# Mutational analysis of a nanobody designed against a FeoA-like domain

The target is a ferrous iron transporter FeoA-like domain-containing protein from Bacteroidota: MSVADAKTIRLSELPTGTRAVIKEHEQTDFKLTLMEMGCIPGEPVWIEMIAPMGDPMAIQIAGYYLSIRKQDAESIWVEVTPNYPNP

The starting binder is a 124-residue nanobody: QVKLEESGGGSVQTGGSLRLTCAASGRTSSIYIMGWFRQAPGKEREFVSGIKLALGLTGYADSVKGRFTISRDNAKNTVDLQMNSLKPEDTAIYYCAASLSPRFRPRPEAYDYWGQGTQVTVSS

In silico complex, binder last:
């Protein structure tokens, strides 16, 4: 059973450059806002850059480059896609 | 209801910097998102950068990331676009836009109000 390597982790734990897909959000006061910015289930995501203090994080989502706080990323669960996405 | 006025455009050499400012007036409390688009001759208007005013979340087109920075001053009802490391490819008319919808979409159709545009020219 190798589904365990299908890594569902917090977005804040995703290594820079690793591709993933949005799975779900924790219930927070900023969940709606993050979904309004395009962080919806099924959307591809990856971290482009993390500022030196770990905050903010620049992510690629929904066709653009979004700057979010580390606590935002901690509230988002993603499924890691270690193989290359289709072109 | 909402009026947007751009300023700060002009001509600069490759590698230079410009700062654009968009001032919003009228019913500004209804604005959720402000952003910048640009249009070069013969091309469609394209997203450059946007900011969600309440929480200050910012987004950028891939072509300008790391070079452009959007910021807001809610007390002045202004949004600035700091444009560094300019390239000839950045030459365009830059438009300020405002959305009355809380959903952020990097497309012109998502914006309700537009400025008249300001020319940015980057020479070799």
């Amino acid at each position: 059973m190798s589904v365990a390597d299908a890594k569902t982790i917090r977005l804040s734990e995703l290594p820079t450059g690793t591709r993933a897909v949005i799975k779900e959000h924790e219930q927070t006061d900023f969940k709606l806002t993050l979904m309004e910015m395009g962080c919806i289930p099924g959307e591809p995501v990856w971290i482009e850059m993390i500022a030196p203090m770990g905050d903010p994080m620049a992510i690629q989502i929904a066709g653009y480059y979004l700057s979010i706080r580390k606590q935002d990323a901690e509230s988002i669960w993603v499924e890691v896609t270690p193989n290359y996405p289709n072109p | 209801q909402v009026k947007l006025e751009e300023s700060g455009g002009g001509s600069v050499q490759t590698g230079g910097s410009l700062r654009l400012t968009c001032a919003a007036s009228g019913r500004t409390s209804s604005i959720y998102i402000m952003g910048w688009f640009r249009q070069a001759p013969g091309k469609e208007r394209e997203f450059v950068s946007g900011i969600k005013l309440a929480l200050g979340l910012t987004g950028y087109a891939d072509s300008v990331k790391g070079r452009f920075t959007i910021s807001r001053d809610n007390a002045k009802n202004t949004v600035d676009l700091q444009m560094n490391s300019l390239k000839p490819e950045d030459t365009a008319i830059y438009y300020c836009a405002a959305s009355l919808s809380p959903r952020f979409r990097p497309r012109p159709e998502a914006y309700d109000y537009w400025g008249q545009g300001t020319q940015v020219t980057v020479s070799s």

The site joins a target helix carrying T33, E36 and M37 to a strand running from Y64 to I68. Binder residues K52, L55 and L57 of CDR2 and P102 and F104 of CDR3 meet the helix. Binder T58 and Y60 pair with the strand backbone, while K65 forms a salt bridge with target E48.

Numbering is sequential along each chain, rather than following an antibody scheme. All structures and binding effects are computed, and none has been tested experimentally. Each variant derives from the best design so far, termed the incumbent.

## 1. T58Y

T58Y yields a binder predicted to grip the target far more firmly than the starting design. Tyrosine keeps this CDR2 position's backbone hydrogen bond to target S67, adds another hydrogen bond and lies against the serine, plausibly reinforcing the strand pairing. Binder L57 gains contact with target T33, while binder K65 loses target Y65. This variant becomes the incumbent.

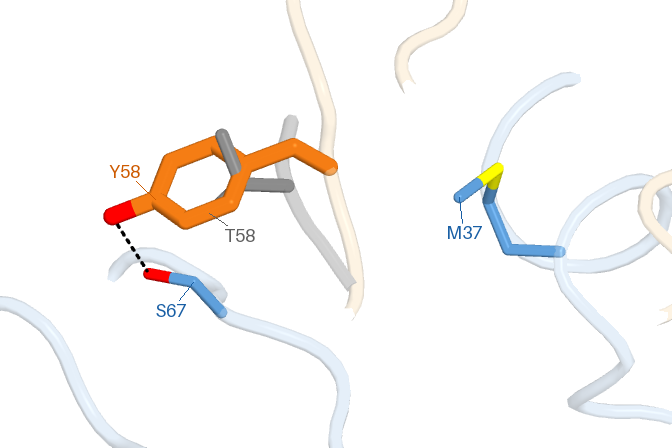
T58Y near target M37 and S67, with the old side chain gray, the new one orange and target residues blue. Each close-up shows one of several predicted models, with close polar atoms joined by dashes; only those that persist from model to model count as bonds in the text.

## 2. L57H and G59S

Where L57H and G59S are made in CDR2, predicted affinity falls sharply, and the complex cannot be modeled reliably. L57 offers a nonpolar surface to target T33 and M37, while G59 grazes Y64, Y65 and L66. Histidine may fit poorly, or serine may crowd the strand.

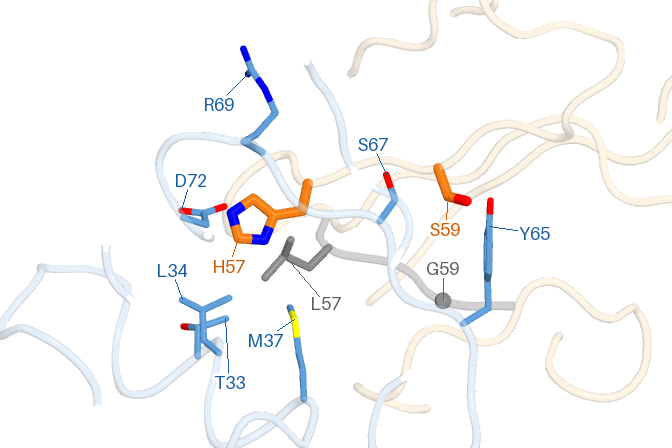
L57H and G59S near target T33, M37, Y65 and S67.

## 3. R103H and F104H

Taken together, R103H and F104H appear in the model to disfavor binding strongly, leaving the binder's placement uncertain. In CDR3, R103 only brushes target E36, but F104 bonds to its backbone and rests against M37 and Y64. Losing that hydrophobic ring is the likelier cause, although the pair does not isolate it.

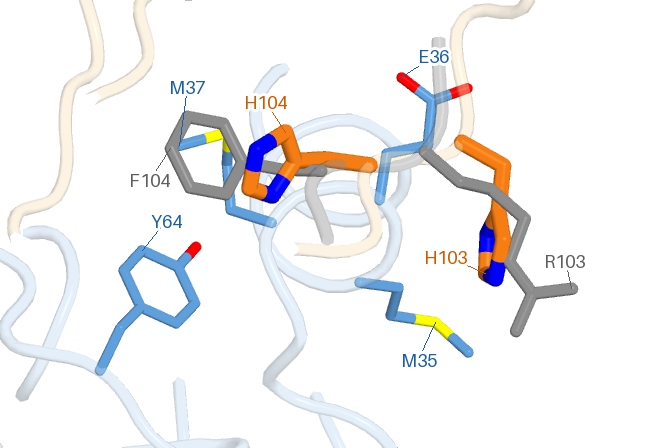
R103H and F104H near target M35, E36, M37 and Y64.

## 4. A54S

In terms of predicted binding, A54S is neither a gain nor a loss. Neither residue at this CDR2 position touches the target consistently, so the added hydroxyl has no evident partner. The incumbent stands.

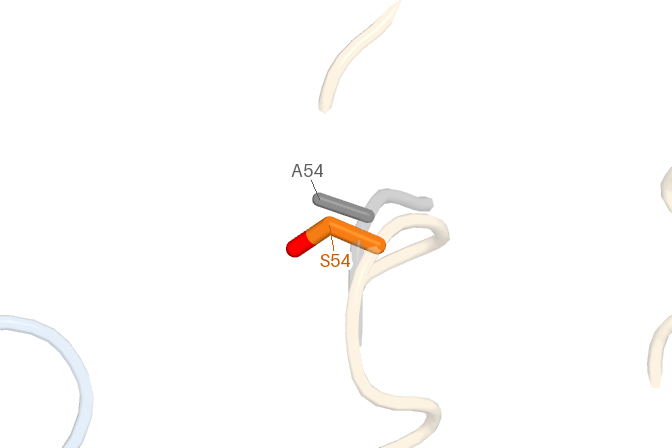
A54S, with no target residue close enough to be drawn.

## 5. K52N and P102N

K52N with P102N yields a binder expected to grip far less firmly, with no dependable binding geometry. K52 lies along target T33 and M37 and forms a salt bridge with E36, which P102 also touches. Short, neutral asparagine cannot replace that charge pair, though removing proline may also loosen CDR3.

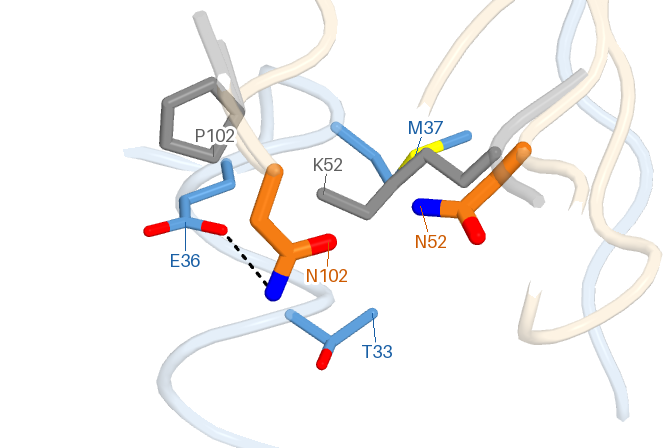
K52N and P102N near target T33, E36 and M37.

## 6. Y58N and P106M

With Y58N and P106M, computed affinity drops steeply. N58 retains only the backbone bond to target S67. In CDR3, M106 reaches target G63 as well as Y64, but P102 loses E36. Binder K65 gains packing and a hydrogen bond with target Y65, yet these additions apparently cannot offset losing the tyrosine, the proline or both.

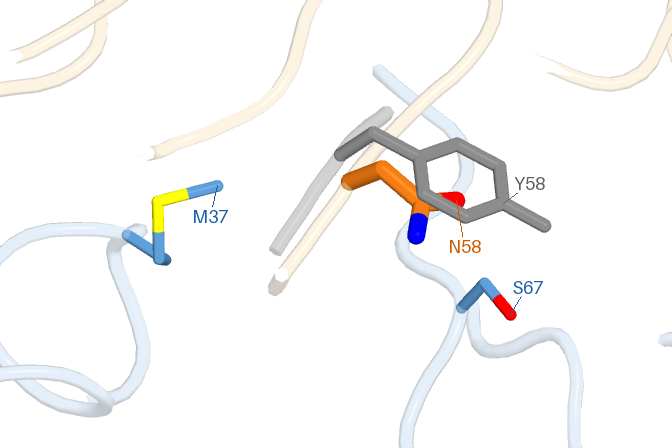
Y58N near target M37 and S67.

## 7. F104Y and P106W

In combination, F104Y and P106W are predicted to disfavor binding heavily, and no trustworthy complex emerges. Both original residues rest against target Y64, so enlarging them may overfill this part of the interface.

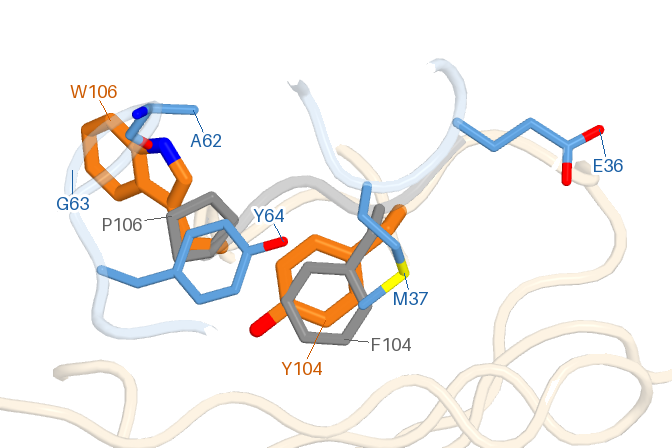
F104Y and P106W laid onto the incumbent's pose, near target E36, M37 and Y64.

## 8. I33V and Y58T

In terms of modeled binding, I33V with Y58T is a large step backward. Binder position 33, in CDR1, makes no consistent target contact as either residue. T58 keeps only the backbone bond to target S67, and binder K65 regains target Y65. Since this reverses the first variant's mutation, removing tyrosine probably explains the loss.

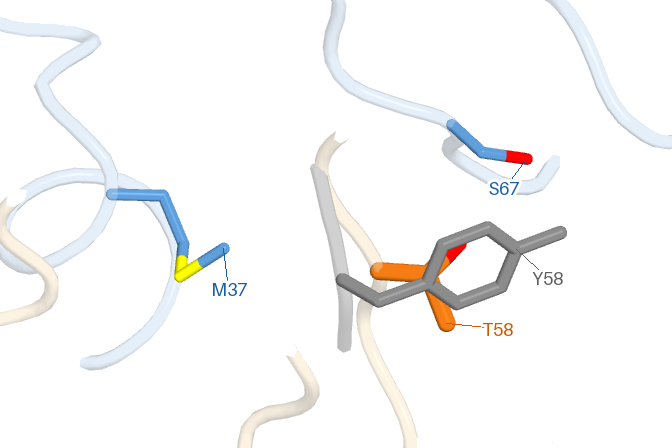
Y58T near target M37 and S67.

## 9. L57W

L57W yields a binder predicted to hold the target much more weakly, and its orientation is unresolved. Leucine fits against target T33 and M37, where tryptophan's fused rings may be too broad to settle.

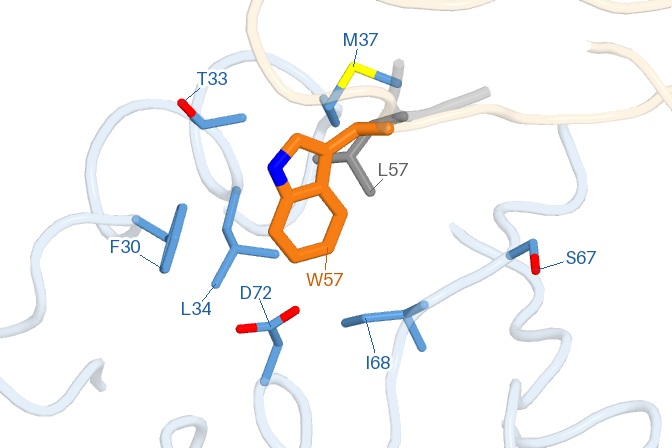
L57W near target F30, T33, L34, M37, I68 and D72.

## 10. Y58R and G59W

Where Y58R and G59W are made, expected affinity plunges and no credible arrangement is found. Arginine removes the ring lying against target S67, while tryptophan adds bulk where glycine skims Y64 through L66. Either could disrupt the strand pairing.

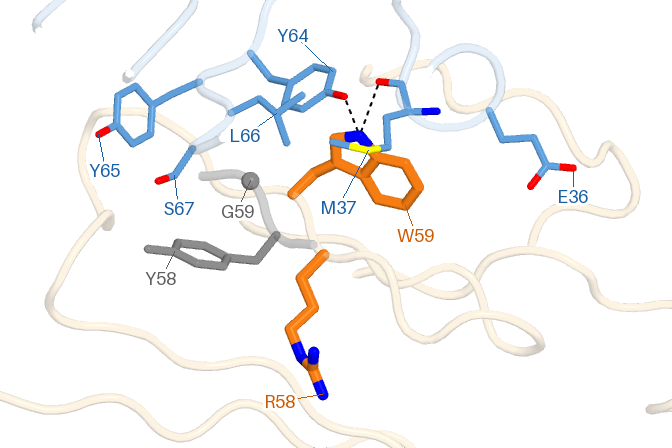
Y58R and G59W near target M37 and Y64 through S67.

## 11. F104V

Taken on its own, F104V appears strongly unfavorable to predicted binding, with the docking left in doubt. Valine is hydrophobic but probably too short to span target M37 and Y64 as phenylalanine does.

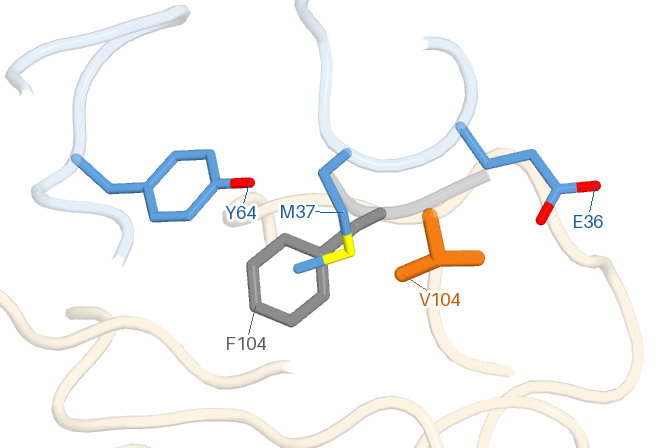
F104V laid onto the incumbent's pose, near target E36, M37 and Y64.

## 12. F104Y

For computed binding, F104Y is a major step backward, again without a reliable complex. A single added hydroxyl suffices, suggesting that the space by target M37 and Y64 accepts little extra length or polarity. This mutation alone could account for the result of variant 7.

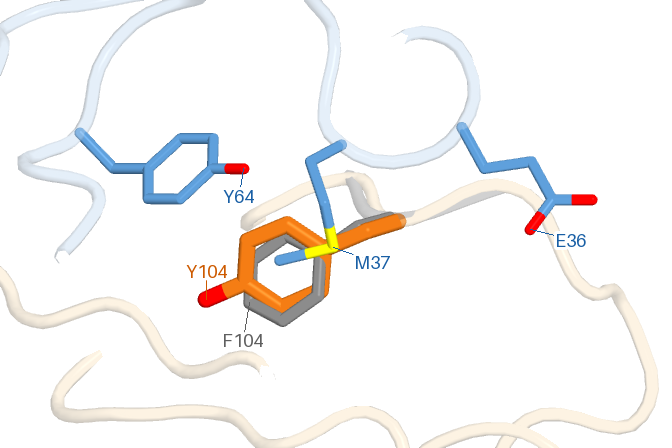
F104Y laid onto the incumbent's pose, near target E36, M37 and Y64.

## 13. K52R and Y58L

K52R and Y58L yield a binder modeled to grip far less firmly, with no well-defined placement. Arginine preserves the charge facing target E36, but its broad tip may not fit beside T33 and M37. Leucine offers S67 neither a ring nor a hydroxyl. Their contributions cannot be separated.

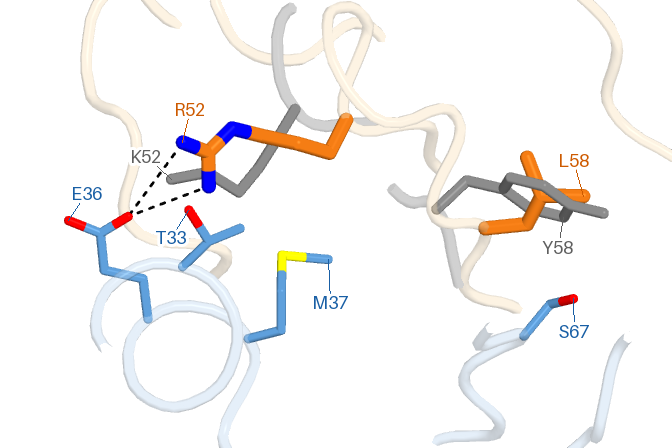
K52R and Y58L near target T33, E36, M37 and S67.

## 14. L57E and F104R

With L57E and F104R, predicted affinity collapses and the geometry becomes uncertain. Both mutations place a charge where a hydrophobic side chain covers target M37, and burying those charges is probably costly.

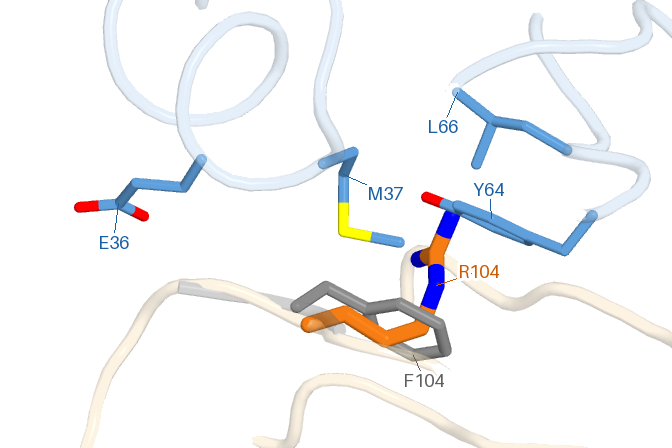
F104R laid onto the incumbent's pose, near target E36, M37, Y64 and L66.

## 15. Y58K and G59Q

Together, Y58K and G59Q appear in the calculations to disfavor binding severely, giving no convincing complex. Lysine replaces the ring against target S67, and glutamine may crowd the strand. Every replacement of G59 so far accompanies another mutation, so a need for glycine remains an inference.

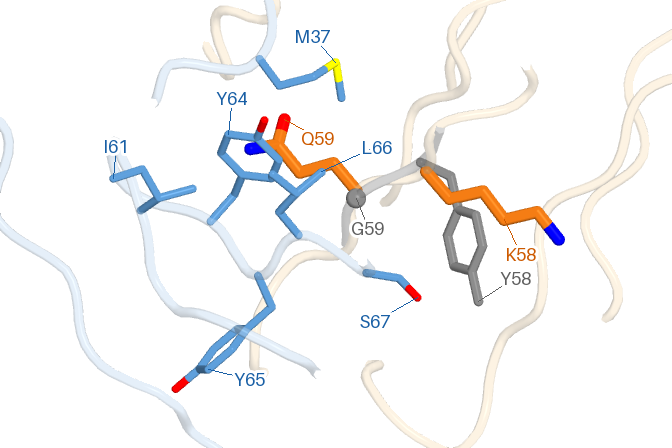
Y58K and G59Q laid onto the incumbent's pose, near target M37 and Y64 through S67.

## 16. L57Y and Y58Q

In terms of predicted binding, L57Y with Y58Q is an improvement over the incumbent. Y57 keeps leucine's contacts with target T33 and M37, extends to L34, I68 and D72, and hydrogen bonds to R69 and D72. Q58 retains only the backbone bond to S67, while binder K65 regains target Y65.

Tyrosine's single ring and terminal hydroxyl seem suited to a hydrophobic groove with a polar end, perhaps outweighing the contacts surrendered at position 58. Neither mutation is tested alone, and both enter the new incumbent.

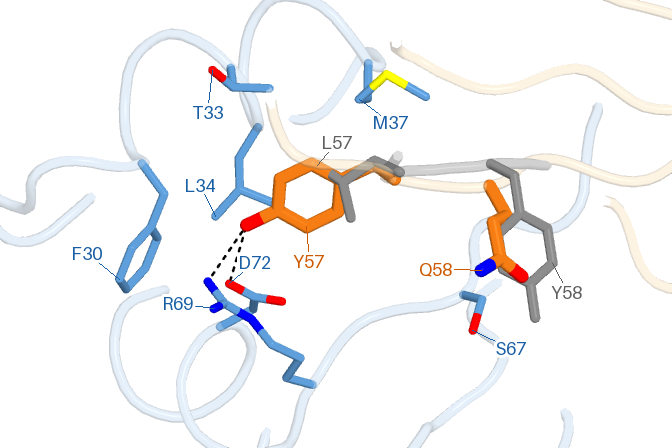
L57Y and Y58Q near target T33, L34, M37, S67, R69 and D72.

## 17. R103K

R103K yields a binder expected to grip about as firmly as the incumbent. Both side chains are positively charged and only graze target E36, consistent with a peripheral role. R103 is retained.

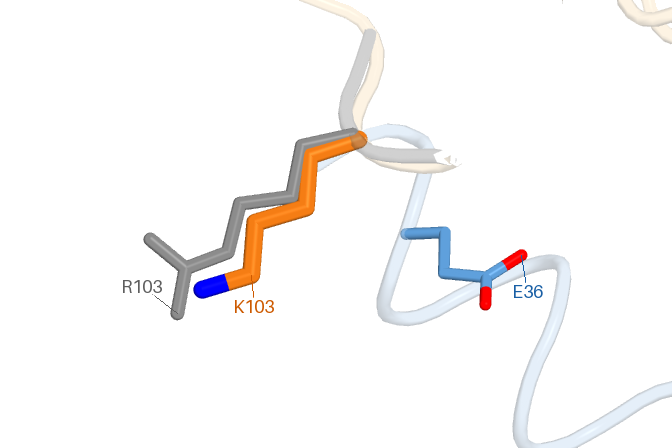
R103K near target E36.

## 18. A54S and P102K

Where A54S and P102K are made, predicted affinity climbs. S54 now brushes target T33, and K102 rests against E36, which proline only skims in the incumbent. Lysine's charge may complement the glutamate, although no salt bridge between them is modeled. The neutrality of A54S on an earlier background points toward P102K without isolating it. Both are kept.

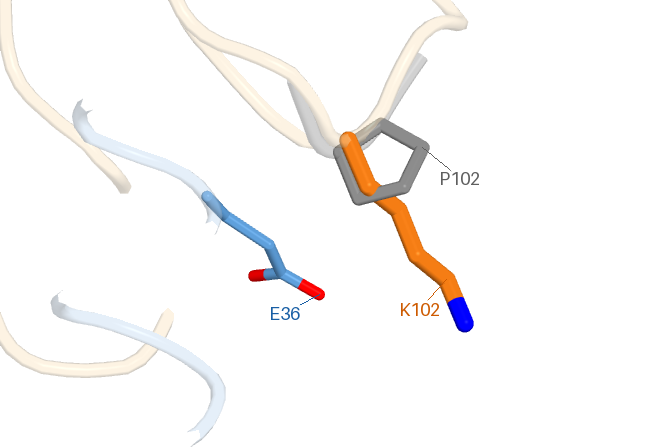
P102K near target E36.

## The final design and the requirements of the site

The best design overall is variant 18: QVKLEESGGGSVQTGGSLRLTCAASGRTSSIYIMGWFRQAPGKEREFVSGIKLSLGYQGYADSVKGRFTISRDNAKNTVDLQMNSLKPEDTAIYYCAASLSKRFRPRPEAYDYWGQGTQVTVSS

It differs from the start by A54S, L57Y, T58Q and P102K and is predicted to bind far better, with a confidently modeled interface. Y57 keeps its hydrogen bond to target D72, though not to R69. Binder L55 touches target F30 and T33, and binder D62 touches target Y65.

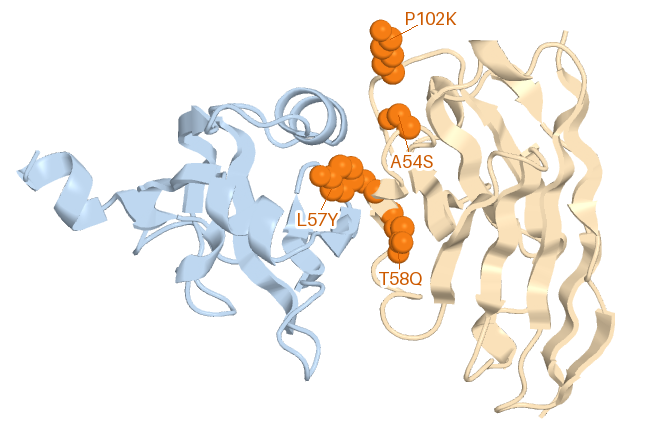
The final complex, with the target pale blue, the binder pale orange and side chains that differ from the start as orange spheres.

The predictions favor a binder that covers target M37 with closely fitted aromatic side chains. Position 104 prefers phenylalanine, and position 57 suits tyrosine, which bridges helix and strand and reaches target D72. Along the strand, binder positions 58 and 60 supply backbone hydrogen bonds to target S67 and Y65. Tyrosine is favored at 58 beside L57, whereas glutamine serves beside Y57.

The favored design also meets acidic residues with lysines: binder K52 and K102 at target E36, and binder K65 at target E48. Positions 54 and 103 tolerate the conservative mutations tried.

The clearest mutations to avoid are tryptophan at 57 and valine or tyrosine at 104. On the weaker evidence of paired mutations, the predictions also discourage charges at 57 and 104 and the replacement of K52, G59 or P106.